Tuning a minibinder against a 3-oxoacyl-ACP reductase

The starting design is a 78-residue minibinder that lays its beta strands across helices and loops of its target, a 3-oxoacyl-ACP reductase from Halieaceae. Nothing here has been measured: every structure and every outcome is a computed prediction.

Target sequence: MYEDLKDKVAVITGAGSGIGRATAQLLSSEGCKLVLNDLSTGNAEATRMSLASPDGAVILSADIGDPDTAGQLTKLATDNFGALHIWVNNAALSLFGPLVDCSDKDWDAVFKVTLNGAFYGVRSAIAAMRQNEGPQRGAIVNIASGAALGGEEGLGSYGAAKAALVNLTHTVAVENARDGIRCNVILPGPIATPPMLAAAAQSPGGVEGWAAQTVPGRLGEPEEIANAICFLVSQQASYINGTMLRVDGGVSARTNSPRFD

Starting binder sequence: SLKIKEEDIEQLQVYEGLVEVTLPKEILEKGKAKAKLRLKGEPEPLPVVAYQSRPGRLYIINPKIKEGDEVEYEIIIE

A model of the two together, with the target as the first chain:
């Protein structure tokens, strides 16, 4: 329950499923107005219809990797709701495979969506947030990954883009703090999202065997990441800026040493 | 066993590779879900895997499912 979020205007990229959808649902329940971005109109509309206040949300179905999309999202926020206070960079693209087999085209595609899209979002959000009355003008949350800080086989281009996103977060936080704009990054662990579940179902132990490898023995839920996002954009996080927040059930707290059990 | 009625489904969404089903929490706490799923217009059901990620959330998984497909389904809790 965050009373300060009532009537705040949030843009969420990748809002049609998973973490983005859960974030949209939670922020709507806190009284936010929303601009929902996703490649799929159908998925974005399903998210909107699931909100506490569907009429408080508008949709733009577009590729965040297009340099014009972030400006269009910002314009929708200001045209429909009069301001922009919150930006969640959640949209991403990963293409699985060893780096030696990663084509230049696939490398560029991952970076275009996963890094450049987030940069376009940050740049557009800052410009709009500076127009707000202070002292707290805005909050940005970037969704990275544990792959940003540790090598994951098959996710090299994605991990590189997410590592760059972590550093971008630091720069944005430092440059904009005196304007009352905060920027933080979340590093999710294994979360029960459609792409993750579809991939895990192909593994030898299935989804359950994959989940058993986590520290708590279960996958995190998208809502558990959304809770962290909601906190970070609230006034209760007013002195949290430029942080990396791992939300992974303890995965990163454990060594890779062989276990005694 | 309990056959899930369409009125019990709070939300159903078709994604690439799976169907996500939202049900009242207490229904999925009663047992393990089994599912049958058929793509509309197809004569045969798909072989699917059902996974309960948490109380009230069920996934029905097959790589032939495409975003936006119309589906026919049966869900049973055993």
């Amino acid at each position: 329950m965050y009373e300060d979020l009532k009537d705040k205007v949030a843009v969420i990229t990748g809002a049609g499923s998973g973490i983005g959808r859960a974030t949209a649902q939670l922020l709507s329940s806190e009284g936010c107005k929303l601009v929902l971005n996703d490649l799929s109109t159908g998925n974005a509309e399903a998210t909107r219809m699931s909100l506490a206040s569907p009429d408080g949300a508008v949709i733009l179905s577009a590729d965040i990797g297009d340099p014009d999309t972030a400006g269009q999202l910002t314009k929708l926020a200001t045209d429909n709701f009069g301001a922009l206070h919150i930006w969640v960079n959640n949209a991403a693209l990963s293409l699985f495979g060893p780096l030696v087999d990663c084509s230049d085209k696939d490398w560029d595609a991952v970076f275009k969506v996963t890094l450049n899209g987030a940069f376009y979002g940050v740049r557009s959000a800052i410009a709009a947030m500076r127009q707000n009355e202070g002292p707290q003008r805005g909050a940005i949350v970037n969704i990275a990954s544990g792959a940003a800080l540790g090598g994951e086989e098959g996710l090299g281009s994605y991990g590189a883009a997410k590592a760059a996103l972590v550093n971008l977060t630091h720069t944005v936080a430092v440059e904009n703090a005196r304007d009352g704009i905060r920027c933080n990054v979340i590093l999710p662990g294994p979360i029960a999202t459609p792409p993750m579940l579809a991939a895990a179902a192909q593994s030898p132990g299935g989804v359950e065997g994959w989940a058993a490898q986590t520290v708590p023995g279960r996958l995190g839920e998208p809502e558990e990441i959304a809770n962290a996002i909601c906190f970070l954009v609230s006034q209760q996080a007013s002195y949290i800026n430029g942080t990396m927040l791992r939300v992974d059930g303890g995965v990163s707290a454990r060594t890779n040493s062989p276990r005694f059990d | 066993s309990l056959k899930i009625k369409e009125e019990d489904i709070e939300q159903l969404q078709v994604y690439e590779g799976l169907v996500e089903v939202t049900l009242p929490k207490e229904i999925l706490e009663k047992g393990k879900a089994k599912a049958k799923l058929r793509l509309k217009g197809e004569p045969e059901p798909l072989p699917v895997v059902a996974y309960q990620s948490r109380p009230g959330r069920l996934y029905i998984i097959n790589p032939k499912i495409k975003e936006g497909d119309e589906v026919e389904y049966e869900i049973i809790i055993e």

On the binder's first strand, Gln11, Gln13 and Tyr15 meet a polar patch around target Arg21 and Asn43, joined by Glu67 from a binder loop. Binder Leu18, Tyr51, Tyr59 and Ile61 cover a hydrophobic patch that includes target Pro194, Leu197, Ala201 and Val207. Binder Arg54 and Arg57 face the target's acidic Glu221 and Glu223. All mutations are in the binder, and each variant is compared with the reference, meaning the best design so far.

The first variant changes glutamine 11 to arginine, tyrosine 15 to phenylalanine, leucine 18 to alanine and glutamate 67 to alanine. The combination is predicted to be harmful. In the reference, binder Gln11 and Tyr15 hydrogen bond to target Arg21, and binder Glu67 to target Ser40 and Asn43. The variant cannot be placed reliably on the target, so its contacts are unknown. A new positive charge near target Arg21 could be repelled, but no single mutation can be blamed.

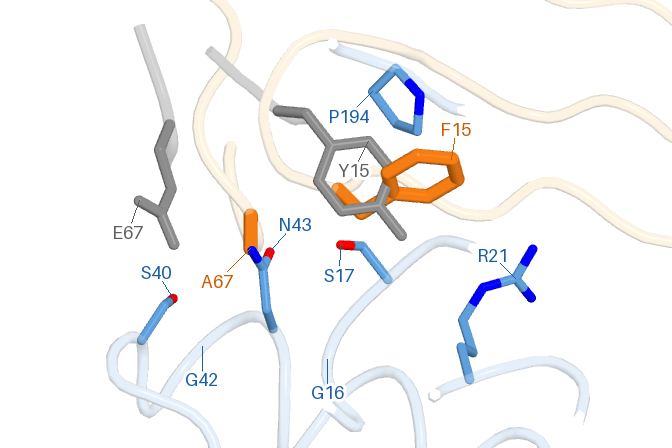
Tyrosine 15 to phenylalanine and glutamate 67 to alanine near target Arg21, Ser40 and Asn43, with old side chains in gray, new ones in orange and target residues in blue. The close-ups each come from a single predicted structure, whose polar contacts are dashed; the discussion ignores those that don't recur across predictions.

Changing leucine 18 to phenylalanine, on its own, is disfavored by the calculation. The leucine, on the binder's second strand, rests against target Pro194 and Leu197, and with the ring in its place no dependable complex emerges. Both side chains are hydrophobic, so the trouble may be the ring's size and rigid shape.

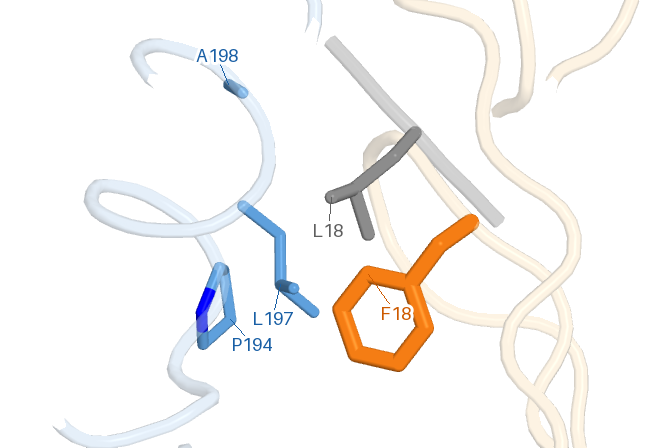
Leucine 18 to phenylalanine beside target Pro194, Leu197 and Ala198.

Next come glutamine 11 to methionine, leucine 18 to asparagine, glutamate 20 to asparagine and serine 53 to glutamate. The predicted effect is negative, and the binder's position becomes uncertain. Binder Glu20 and Ser53 only graze the target in the reference. Plausible liabilities include a polar Asn18 facing the hydrophobic patch and an acidic Glu53 close to target Glu221.

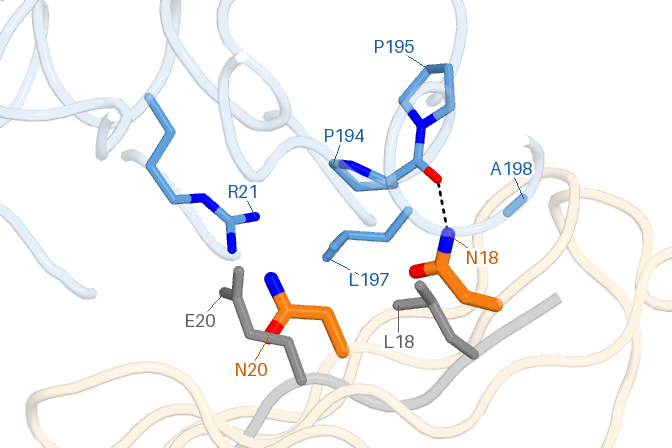
Leucine 18 to asparagine and glutamate 20 to asparagine, with target Arg21, Pro194 and Leu197.

A variant with glutamine 13 to tyrosine, glutamate 20 to aspartate and tyrosine 51 to phenylalanine is computed to be unfavorable. In the reference, binder Gln13 hydrogen bonds to target Asn43, while Tyr51, on the binder's fourth strand, lies against target Leu197, Val207 and Glu208. Without a trustworthy structure for the variant, the contacts cannot say which change matters.

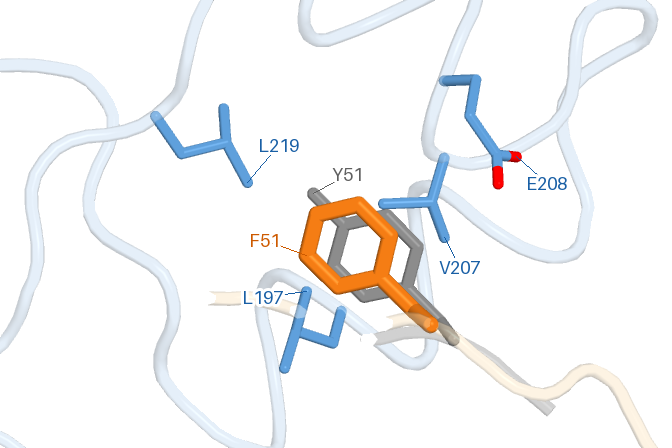
Tyrosine 51 to phenylalanine among target Leu197, Val207, Glu208 and Leu219.

Combining glutamine 11 to serine, glutamine 13 to threonine, tyrosine 51 to methionine and tyrosine 59 to leucine is predicted to diminish binding. No clear docking arrangement remains. The shorter polar side chains may fall short of their partners, and the binder also gives up aromatic rings that cover target Leu197.

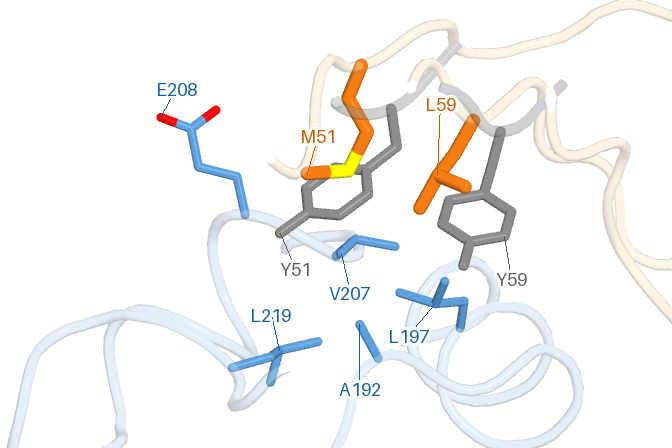
Tyrosine 51 to methionine and tyrosine 59 to leucine near target Ala192, Leu197 and Val207.

With glutamine 11 to asparagine, glutamine 13 to aspartate and arginine 54 to proline, the predicted effect is again negative. Proline cannot reproduce the salt bridge from binder Arg54 to target Glu223, and it may constrain that loop, while both glutamines lose reach. These are inferences, since the variant's placement is unresolved.

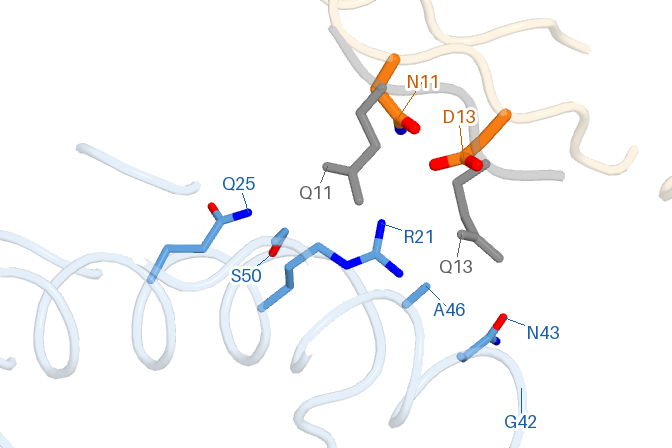
Glutamine 13 to aspartate and glutamine 11 to asparagine, with target Arg21, Asn43 and Ala46.

Another variant carries glutamine 13 to tyrosine, tyrosine 51 to valine and glutamate 67 to threonine, and the calculation disfavors it. It replaces the binder side chains that hydrogen bond to target Asn43 and shrinks the one beside target Val207. Either could hurt, but the modelled complex is too uncertain to tell.

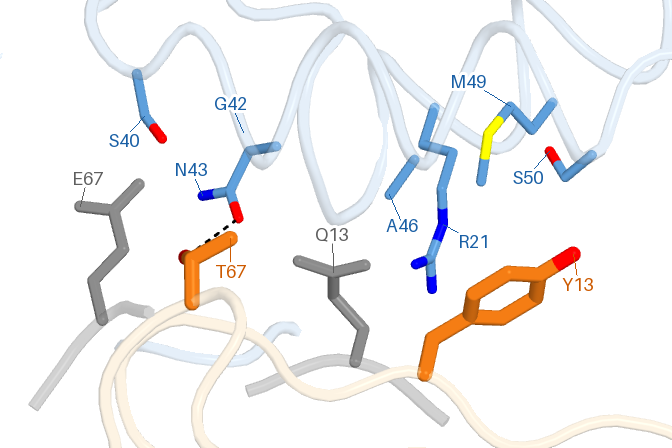
Glutamate 67 to threonine and glutamine 13 to tyrosine near target Ser40, Asn43 and Ala46.

The single mutation of glutamine 11 to asparagine is predicted to be harmful. Binder Gln11 hydrogen bonds to target Arg21 and to the backbone of target Ala46. Asparagine offers the same amide on a side chain one carbon shorter, yet the binder no longer settles convincingly on the target. That suggests reach matters at this position.

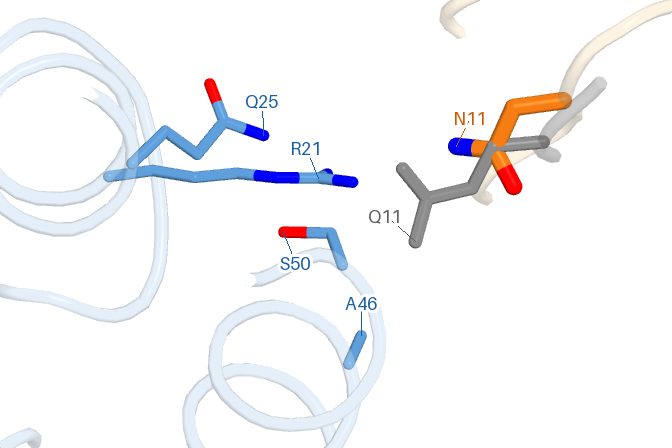
Glutamine 11 to asparagine beside target Arg21, Gln25, Ala46 and Ser50.

The single mutation of tyrosine 15 to phenylalanine is predicted to boost binding greatly, and this variant becomes the reference. The tyrosine hydrogen bonds to target Arg21 and the backbone of target Gly16, and touches target Ser17, Asn43 and Pro194. Phenylalanine gives up those hydrogen bonds but stays against Ser17 and Pro194. Elsewhere, binder Leu18 gains contact with target Ala198, and binder Glu67 loses its bond to target Ser40.

The contacts alone do not explain so large a gain. One possibility is that the hydroxyl sits in a tight spot where its hydrogen bonds fail to repay the cost of shedding water. The same mutation is part of the first variant, which shows how a useful change can be hidden by its companions.

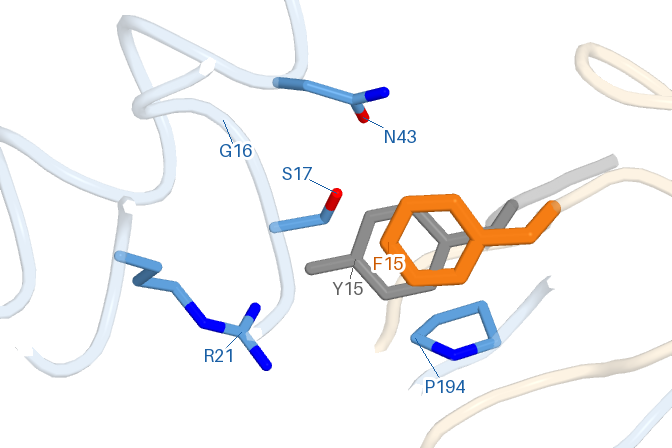
Tyrosine 15 to phenylalanine among target Gly16, Ser17, Arg21, Asn43 and Pro194.

From this reference, a variant changes glutamine 13 to serine, phenylalanine 15 to tyrosine, glutamate 16 to proline and tyrosine 73 to leucine. It is computed to be strongly unfavorable. Binder Ser13 keeps the hydrogen bond that Gln13 now makes to target Arg21, but loses target Asn43 and Ala46. Binder Tyr15 recovers its old bonds, while positions 16 and 73 have little or no contact either way. Restoring the hydroxyl probably contributes, given the previous result, though the other mutations may too.

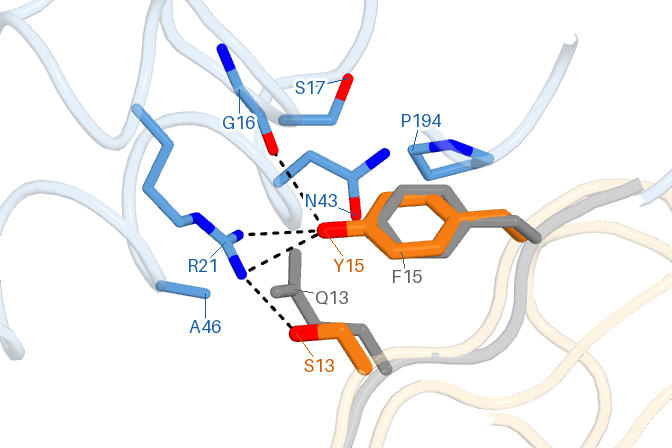
Phenylalanine 15 to tyrosine and glutamine 13 to serine, with target Gly16, Arg21, Asn43 and Ala46.

Together, glutamine 13 to phenylalanine, serine 53 to glycine, arginine 54 to tyrosine and arginine 57 to tyrosine are predicted to be very harmful. The variant has no reliable bound structure. It removes the side chains that form salt bridges with target Glu221 and Glu223, along with the hydrogen bonding groups of binder Gln13 and Ser53, so it may weaken the acidic and polar sides of the interface at once.

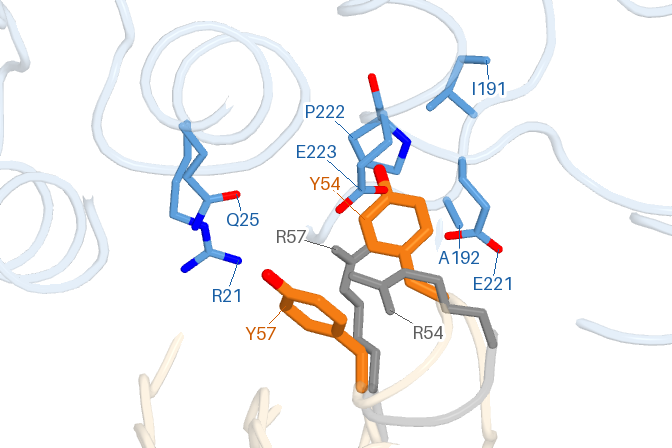
Arginine 54 to tyrosine and arginine 57 to tyrosine near target Arg21, Glu221 and Glu223, with the variant laid onto the earlier design's pose.

The set of leucine 18 to valine, arginine 57 to tyrosine and isoleucine 61 to leucine is predicted to be harmless but brings no clear gain, so the reference stays. Binder Val18 loses touch with target Leu197, while Leu61, on the binder's fifth strand, picks it up and keeps target Ala201. Binder Tyr57 only brushes the target, and binder Glu67 loses its bond to target Asn43. The salt bridges of binder Arg57 appear dispensable, unless other changes offset their loss.

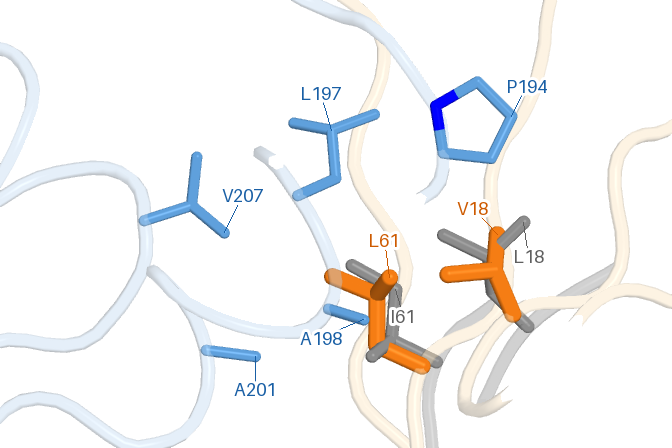
Isoleucine 61 to leucine and leucine 18 to valine beside target Pro194, Leu197, Ala198 and Ala201.

A variant with proline 47 to lysine, proline 55 to tyrosine and arginine 57 to tyrosine is favored by the calculation, and all three mutations carry forward. In a binder loop, Tyr55 lies against target Glu221 and Glu223, where proline has no lasting contact. Binder Tyr57 trades the arginine's salt bridges for packing against target Arg21 and a hydrogen bond to target Gln25. Binder position 47 has no steady contact before or after.

Nearby, binder Arg54 gains a salt bridge to target Glu224, though it also approaches the positive target Arg218, and binder Leu18 loses target Leu197 and Ala198. The broad surfaces of the new tyrosines plausibly outweigh these costs, but their separate effects are unknown.

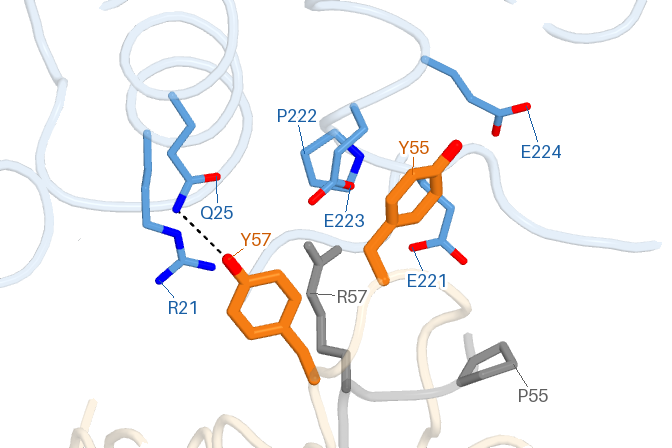
Arginine 57 to tyrosine and proline 55 to tyrosine, with target Arg21, Gln25, Glu221 and Glu223.

Applying isoleucine 9 to valine, leucine 18 to alanine, tyrosine 51 to phenylalanine and isoleucine 61 to leucine is predicted to be helpful, and gives a new reference. Binder Ala18 still touches target Pro194, which is all the leucine covers by this stage, and binder Leu61 adds target Leu197. Binder Phe51 keeps target Ala192, Leu197 and Val207, but gives up target Leu219 and a hydrogen bond to target Glu221. Binder Val9 makes no steady contact.

Meanwhile, binder Arg54 engages target Glu221 through packing, a salt bridge and a backbone hydrogen bond. Removing the hydroxyl at position 51 may free that glutamate for the arginine, although no variant tests this alone.

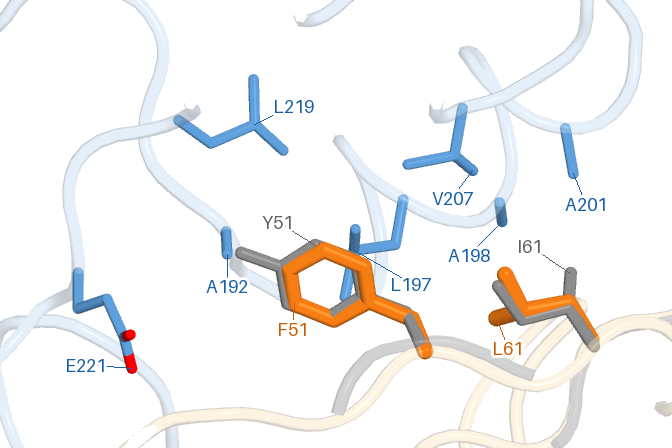
Tyrosine 51 to phenylalanine and isoleucine 61 to leucine near target Leu197, Ala201, Val207 and Glu221.

For glutamine 13 to leucine, glycine 17 to tryptophan, phenylalanine 51 to tyrosine and tyrosine 57 to valine, the predicted effect is strongly negative. Binder Leu13 still touches target Ala46 but cannot hydrogen bond to target Arg21 or Asn43, and binder Val57 loses target Arg21 and Gln25. Binder Tyr51 regains its bond to target Glu221, while binder Arg54 loses its packing there and its salt bridge to target Glu224. New contacts, including those of binder Trp17 with target Ala198 and Gln202, apparently cannot make up for the polar losses.

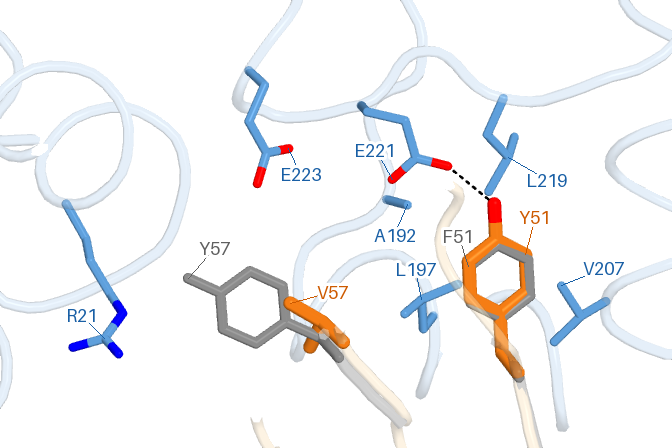
Phenylalanine 51 to tyrosine and tyrosine 57 to valine, with target Arg21, Leu197, Glu221 and Glu223.

The best design overall is therefore the reference carrying Val9, Phe15, Ala18, Lys47, Phe51, Tyr55, Tyr57 and Leu61. The calculation favors it over the start by a wide margin and models its interface with confidence.

Final binder sequence: SLKIKEEDVEQLQVFEGAVEVTLPKEILEKGKAKAKLRLKGEPEPLKVVAFQSRYGYLYILNPKIKEGDEVEYEIIIE

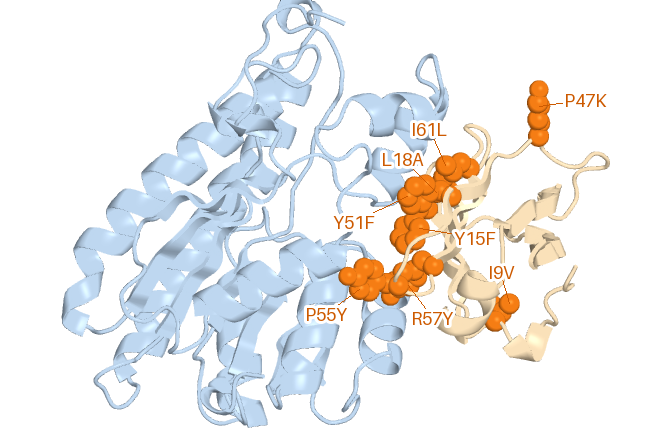
The whole final complex, with the target in pale blue, the binder in pale orange and the side chains that differ from the start as orange spheres.

At the target's polar patch, the predictions favor long, neutral amides: binder Gln11 reaching the backbone of target Ala46, and binder Gln13 bonding to target Arg21 and Asn43. Binder Glu20 and Tyr57 also meet that arginine, with a salt bridge from the glutamate and a ring and hydroxyl from the tyrosine. The clearest preference is for phenylalanine at binder position 15, against target Ser17 and Pro194.

Over the hydrophobic patch, the favored design has a small residue at binder position 18, aromatic rings at 51 and 59, and leucine at 61. Facing target Glu221, Glu223 and Glu224, it keeps a positive Arg54 between a hydrogen bonding Ser53 and an aromatic Tyr55. Support for these choices comes mostly from modelled contacts and grouped mutations.

The predictions argue most directly against a hydroxyl on the ring at binder position 15, a bulky phenylalanine at 18 and a shorter amide at 11. More tentatively, they discourage replacing binder Gln13 or Arg54, since every variant that does so is disfavored.